# Mutating a minibinder against a Desulfuromonas thiophila methyltransferase

The surface covered by this binder combined several arginines with a tyrosine, small side chains and exposed backbone. It belongs to the methylated-DNA--[protein]-cysteine S-methyltransferase of Desulfuromonas thiophila. The 63-residue binder laid its first helix along that surface, while an acidic loop and the start of its second helix met a pair of the arginines.

Target sequence: MRTAGPLPPLWWGQCVAPCWPDLQLTLAGSATQLLLLDLQPRQRAAALARLQPFARRHRLQLQPTPETRLQPWLQRLFARFPEPPRQVCWLALGTAFQRRVWQALQEIPPGQTRSYGQLAAAIGQPTACRAVARALAANPLLWLQPCHRIVPATGGLGGFRAGSTIKRQLLVQEGWIDDITARFGC

Starting binder sequence: SDVTEEEKEEVAYRLRGLLQGARESDGPPDEEDKELLYEAIEILENEPEYSALVEEAREYLAQ

A model of the two together, with the target as the first chain:
């Protein structure tokens, strides 16, 4: 029987953002830093598939938290919506190479995209596109580390954990103009 | 035991990313690539909806 004890050092929870009713968020973190931000369409359970392996990989003991405890995080994440969030602290757990890739993502201005090759060149390793792709797939903090701004050099949107519809929505909200819109104007 | 639908979706997402990166950089898979390729094939090979993806993974692994 659990009676009393210290609060767990780390938490996780799921919620739906009011401004994104079709989107479910999975969050994990400490009192001061997010460690995981995953996005998924509301009807899917895929976010939990990321949570357990993430916790195991980094040897984290995550305890569920009530949705009401998430409200301050949601307010910070969406304070500038539809603009990208700026008032959220995070810690991106990963290898040194992964962190270099994720830091380079943050140099891509909102509304712009880069190819895998352009990102590899930006970190000084222009032949490392596959390793870059692996690091992008391992991104623990969707939206905050903007892997959605990476698209294939050959065109199209490529992959995104939350699906292509949400990837497009994130890009358009940041001022991106897709090929159809650019070709035919407004 | 059995792999969940969520685990299949996660490994497929990782595999698609790897294959997209491979299209932008020539060269055979390195050891980390092979680890993902073998993992993804093992998890997805008996799933009809992933058959084309598994085929692409096998072709890349054979390089």
């Amino acid at each position: 029987m659990r009676t009393a004890g210290p609060l767990p050092p780390l938490w996780w929870g799921q919620c739906v953002a009011p401004c994104w009713p079709d989107l479910q968020l999975t969050l994990a973190g400490s009192a001061t830093q997010l460690l995981l931000l995953d996005l998924q369409p509301r009807q899917r359970a895929a976010a939990l598939a990321r949570l357990q392996p993430f916790a195991r990989r980094h040897r984290l003991q995550l305890q569920p938290t009530p949705e009401t405890r998430l409200q301050p995080w949601l307010q910070r994440l969406f304070a500038r919506f539809p603009e990208p969030p700026r008032q959220v602290c995070w810690l991106a757990l990963g290898t040194a190479f992964q962190r270099r890739v994720w830091q380079a993502l943050q140099e891509i201005p909102p509304g712009q995209t880069r190819s895998y090759g352009q990102l590899a060149a930006a970190i000084g390793q222009p032949t490392a596109c596959r390793a870059v792709a692996r690091a992008l797939a391992a991104n623990p903090l969707l939206w905050l580390q903007p892997c959605h701004r990476i698209v294939p050099a050959t065109g199209g949107l490529g992959g995104f954990r939350a699906g292509s519809t949400i990837k497009r929505q994130l890009l358009v909200q940041e001022g991106w103009i897709d090929d159809i819109t650019a070709r035919f104007g407004c | 035991s059995d792999v969940t639908e969520e685990e299949k979706e996660e490994v497929a997402y990782r595999l698609r990313g790897l294959l997209q990166g491979a299209r932008e950089s020539d060269g055979p898979p390195d050891e980390e690539d092979k680890e993902l390729l073998y993992e993804a094939i093992e998890i997805l090979e008996n799933e009809p909806e992933y058959s084309a993806l598994v085929e692409e993974a096998r072709e890349y692994l054979a390089q």

All structures here were predicted, and effects on binding were computed from their interfaces rather than measured. Each step mutated the best design so far, called the baseline, and was compared with it.

## 1. E6->M + D33->Q

E6->M + D33->Q came out far behind the starting design in the prediction. Binder E6, early in helix 1, had only grazed target A45, A46 and A49, whereas D33 in helix 2 had formed salt bridges with target R130 and R134. The variant could not be placed reliably, and this step alone could not separate the two mutations.

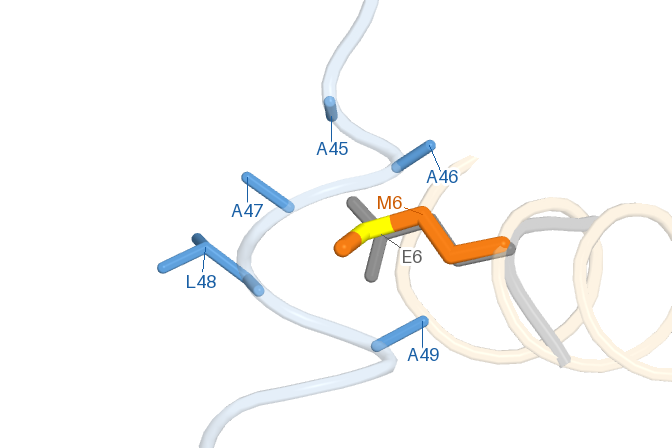
E6->M is overlaid on the baseline pose near target A45, A46 and A49, with the old side chain gray, the new one orange and target residues blue. Only one of the repeated predictions is pictured each time, with dashes for its possible hydrogen bonds; the text counts only contacts that most of the models share.

## 2. Y13->S

Y13->S was predicted to impair binding severely. From helix 1, the tyrosine had rested against target A137, G159, F160 and R161. No dependable complex emerged with serine, which was probably too short to cover that patch.

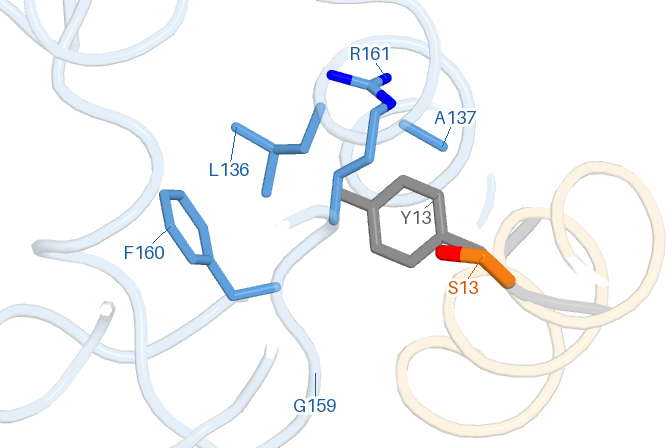
Y13->S is overlaid on the baseline pose beside target A137, G159, F160 and R161.

## 3. E24->K

With E24->K, the design fell far behind in the prediction. Binder E24, at the end of helix 1, had hydrogen-bonded to the backbone of target Y116, G117 and A153. A carboxylate can accept bonds from backbone NH groups and lysine's ammonium cannot, which may explain why the variant's placement was uncertain.

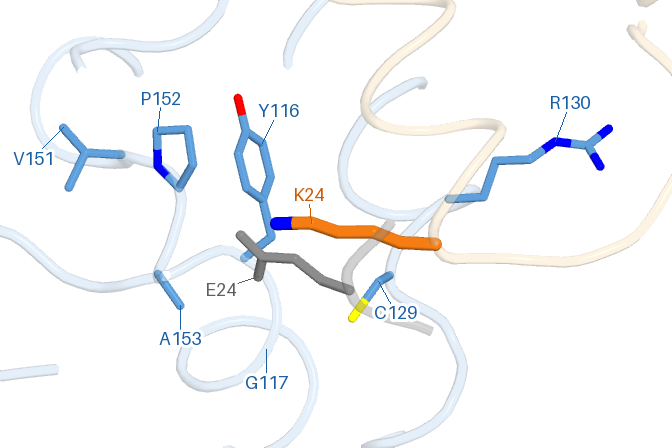
E24->K is shown with target Y116, G117, C129 and A153.

## 4. D33->Q

D33->Q alone also came out far behind in the prediction, without a trustworthy binding mode. Glutamine kept the position polar but removed the charge that had paired with target R130 and R134. This mutation was therefore enough to cause a large setback without the methionine of step 1.

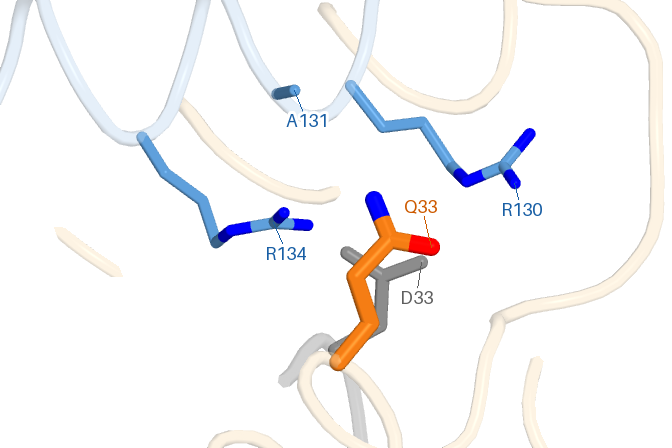
D33->Q is overlaid on the baseline pose near target R130, A131 and R134.

## 5. E10->K

E10->K greatly impaired predicted binding. The helix 1 glutamate had formed salt bridges with target R50 and R161, so lysine presumably replaced attraction with repulsion. The new complex was too uncertain to confirm this.

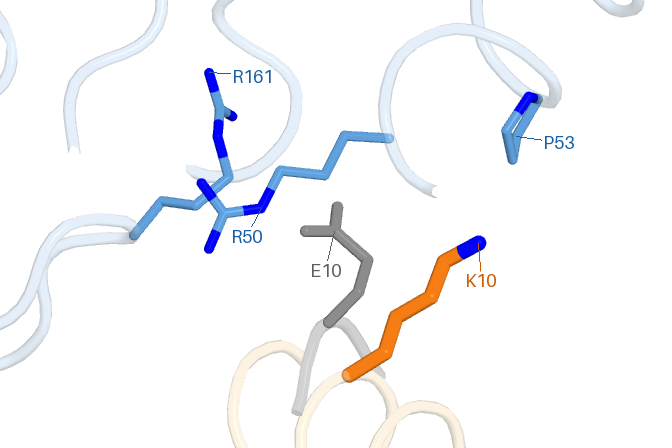
E10->K appears with target R50, P53 and R161.

## 6. E9->D + G21->K

The prediction put E9->D + G21->K far behind the baseline. In helix 1, E9 had paired with target R44, and G21 had barely reached target C129, R130 and A133. The shorter acid may have missed its partner, or lysine may have crowded a tight space. Without a reliable structure, neither could be singled out.

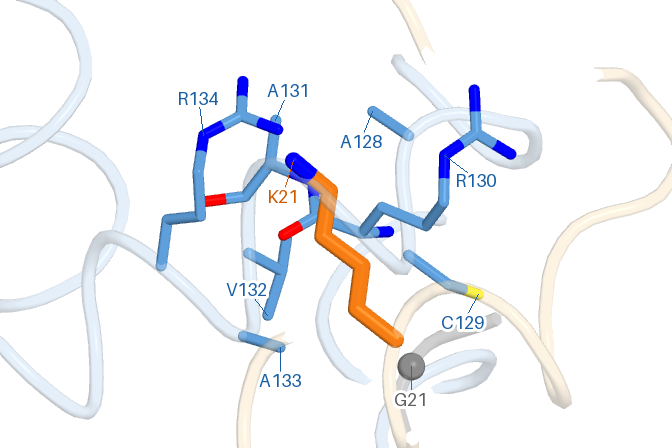
G21->K is overlaid on the baseline pose beside target C129, R130 and A133.

## 7. A22->S

A22->S was predicted to impair binding, though less severely than the earlier mutations. The alanine, in helix 1, had lain against target R130. An added hydroxyl may have suited that contact or the helix less well, but serine's position remained unresolved.

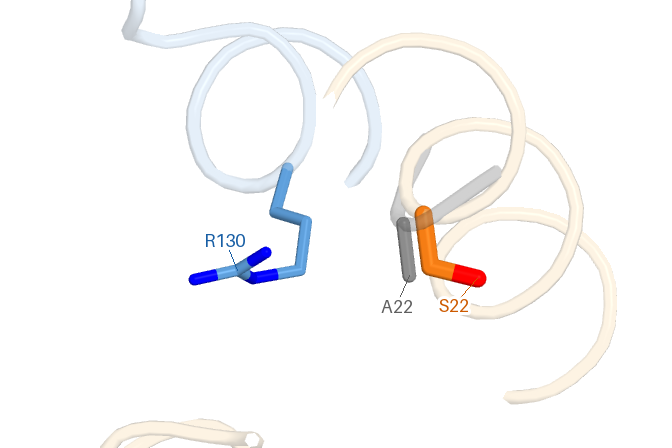
A22->S is shown next to target R130.

## 8. E6->P + D33->S

E6->P + D33->S finished far behind in the prediction and gave no convincing complex. Like glutamine, serine lacked the charge that binder D33 had offered target R130 and R134. Binder E6 had little contact to lose, although proline could have added a cost by distorting helix 1.

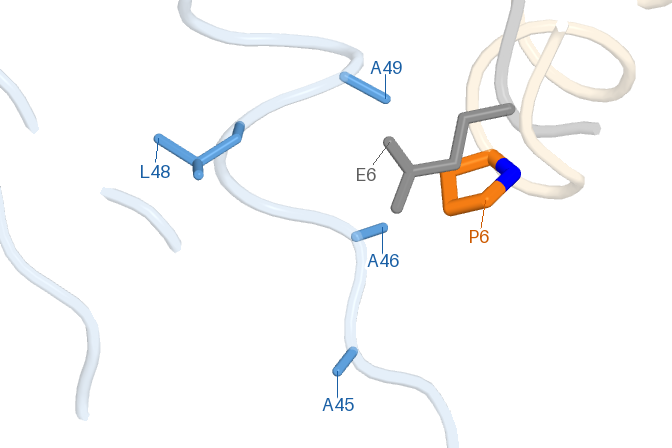
E6->P appears with target A45, A46, L48 and A49.

## 9. L18->N

L18->N came out behind in the prediction. Leucine had leaned from helix 1 onto target R130 and R134, whose side chains have nonpolar stems as well as charged tips. The smaller, polar asparagine probably covered them poorly, though its contacts could not be established.

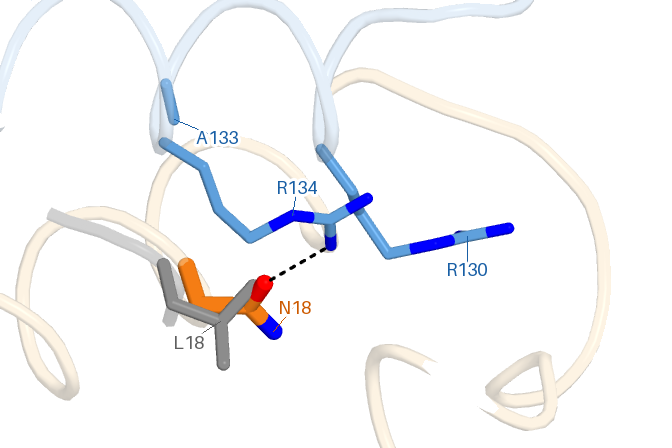
L18->N is shown with target R130, A133 and R134.

## 10. Y13->D

Y13->D sharply impaired predicted binding, leaving the starting design as the baseline. An acid might seem suited to nearby target R161, but no credible arrangement emerged. As with serine, the likely cost was losing the ring's broad contact with target A137 and the G159 to R161 loop.

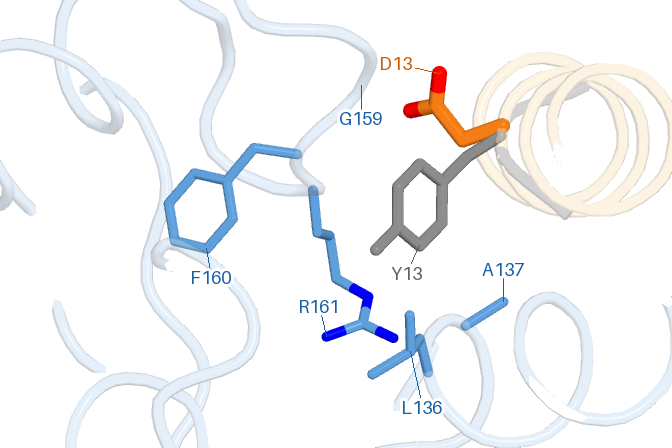
Y13->D is overlaid on the baseline pose near target A137, G159, F160 and R161.

## 11. G21->A

G21->A came out far ahead in the prediction and became the baseline. Where glycine had scarcely touched the target, alanine nestled against its Y116, C129 and R130. Binder E24 gained a hydrogen bond to target S115 while losing contact with C129, and binder S25 gained one to target R130. A methyl group plausibly filled a gap too small for the lysine of step 6, and alanine may also have steadied the helix.

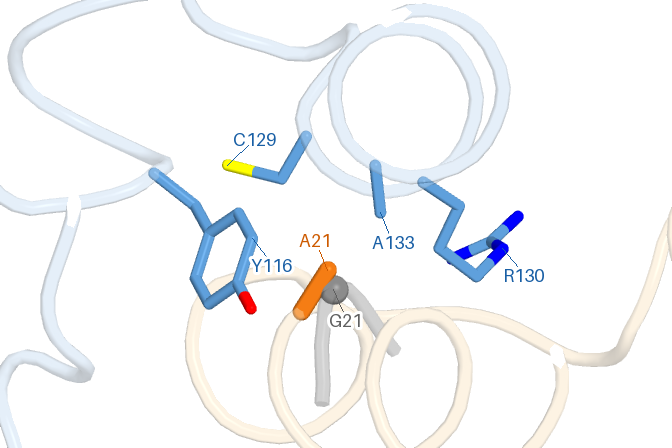
G21->A is shown among target Y116, C129, R130 and A133.

## 12. E10->W + D30->L

Against the new baseline, E10->W + D30->L was predicted to impair binding heavily. Binder E10 had formed a salt bridge with target R161, and D30, in the loop after helix 1, with target R134. Both acids gave way to hydrophobic side chains, and the uncertain complex left their shares of the loss unknown.

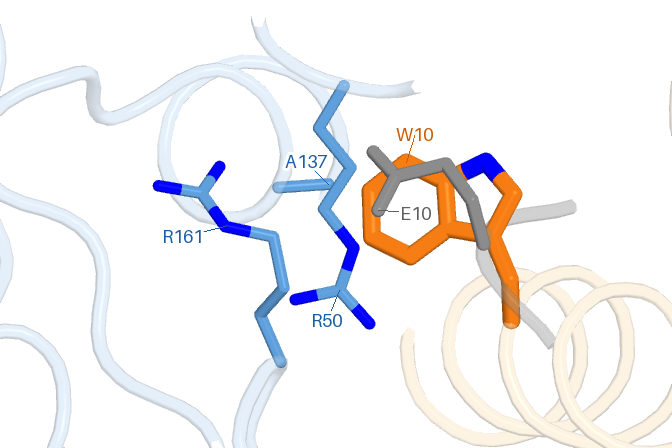
E10->W appears with target R50, A137 and R161.

## 13. E24->V

E24->V left the design far behind in the prediction, with no well-defined placement. Valine's side chain could not reproduce glutamate's hydrogen bonds to target S115 or to the backbone of Y116, G117 and A153. Since both a positive and a neutral replacement fared badly, losing these bonds seemed the common cause.

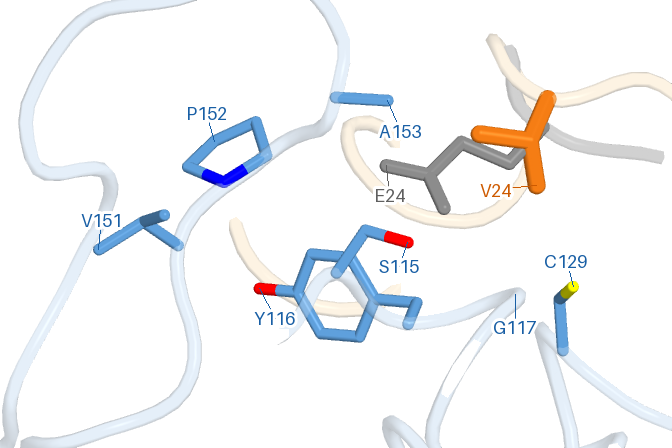
E24->V is overlaid on the baseline pose beside target S115, Y116, G117 and A153.

## 14. E6->V + Y13->I

E6->V + Y13->I strongly impaired modelled binding. Binder V6 still touched target A49 but lost A47, while I13 kept target F160 and R161 but lost A137 and G159. Binder Q20 also lost a hydrogen bond to target Y116. Isoleucine's reduced coverage fitted the earlier results at position 13, although valine may have contributed too.

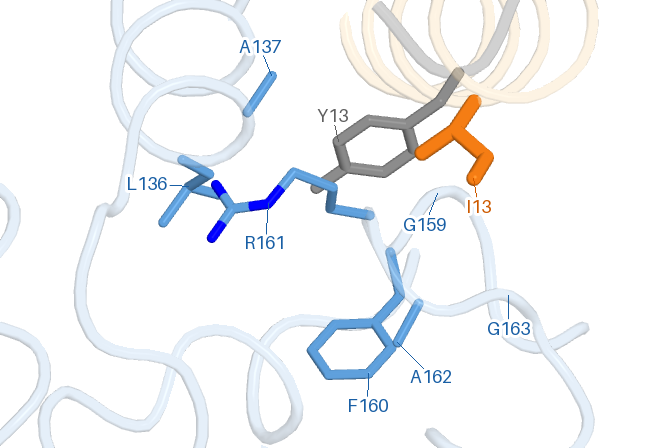
Y13->I is shown with target A137, G159, F160 and R161.

## 15. G17->R + A22->S

G17->R + A22->S was predicted to improve binding, and both mutations joined G21->A in the baseline. Binder G17, in helix 1, had only brushed target Y116 and A133. Arginine reached along target Y116 and L136, hydrogen-bonding to Y116 and to the backbone of C147, I150 and G159, despite the like charge of target K167 nearby. Binder S22 kept alanine's contact with target R130.

Elsewhere, binder Q20 gained contact with target G158 and a hydrogen bond to the G159 backbone, binder R23 met target T154, and binder A21 lost contact with target R130. The new arginine bonds offered the likeliest explanation, since A22->S alone had fallen behind on the starting design, but G17->R was never tested separately.

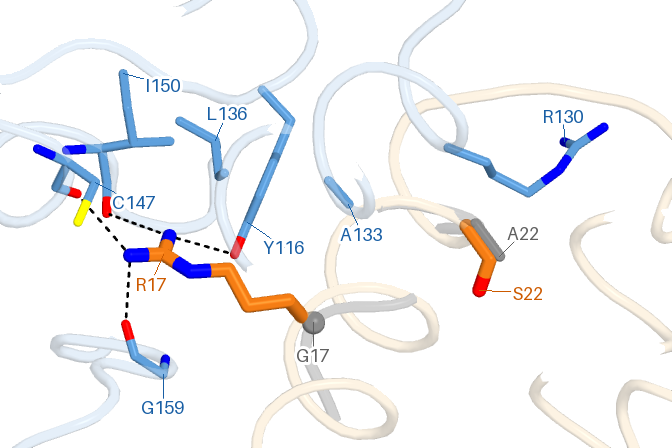
G17->R + A22->S is shown with target Y116, R130, L136, C147, I150 and G159.

## 16. E6->D + E10->F

E6->D + E10->F came out far behind in the prediction and was discarded. Binder E6 had rested on target A49, and E10 had bridged target R50 and R161. The variant bound differently in the model, with D6 grazing target T32 and F10 among target L10, L35, L60, L91 and L93. Trading salt bridges for a hydrophobic ring may have encouraged the move, though neither mutation was isolated.

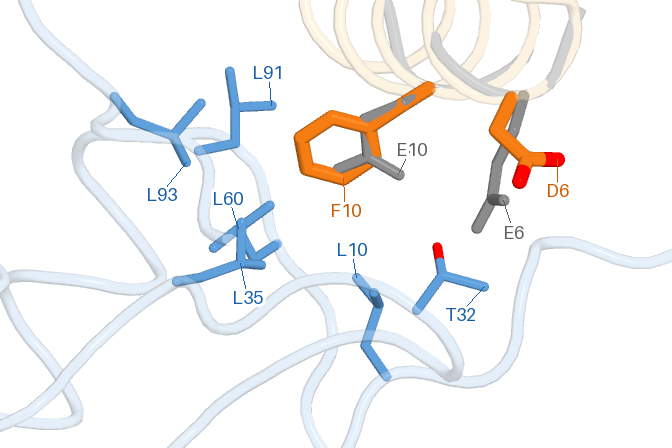
E6->D + E10->F is shown with the old binder overlaid on the new pose, near target L10, T32, L35, L60, L91 and L93.

## What this target wants from a binder

The best design carried G17->R + G21->A + A22->S. It came out far ahead of the start in the prediction, with a confidently modelled interface.

Final binder sequence: SDVTEEEKEEVAYRLRRLLQASRESDGPPDEEDKELLYEAIEILENEPEYSALVEEAREYLAQ

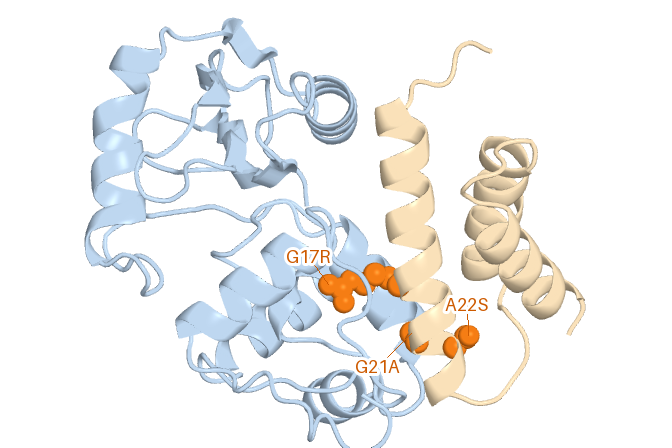
The final complex shows the target in pale blue and the binder in pale orange, with the side chains from G17->R + G21->A + A22->S as orange spheres.

The predictions favored acids facing the target's arginines: binder E10 for R50 and R161, and binder D33 for R130 and R134. Binder E9, D30 and E32 added salt bridges that were never tested individually. Along helix 1, the preferred residues were a broad aromatic at 13, a hydrophobic leucine at 18 and a hydrogen-bond-accepting glutamate at 24.

Both gains involved replacing a glycine that faced the target. Position 21 favored a small alanine, while position 17 accommodated a long arginine that reached target backbone, in a design that also carried S22. The predictions argued against neutralizing or reversing the key acids, shrinking Y13 or making L18 polar, and gave no support to A22->S on its own.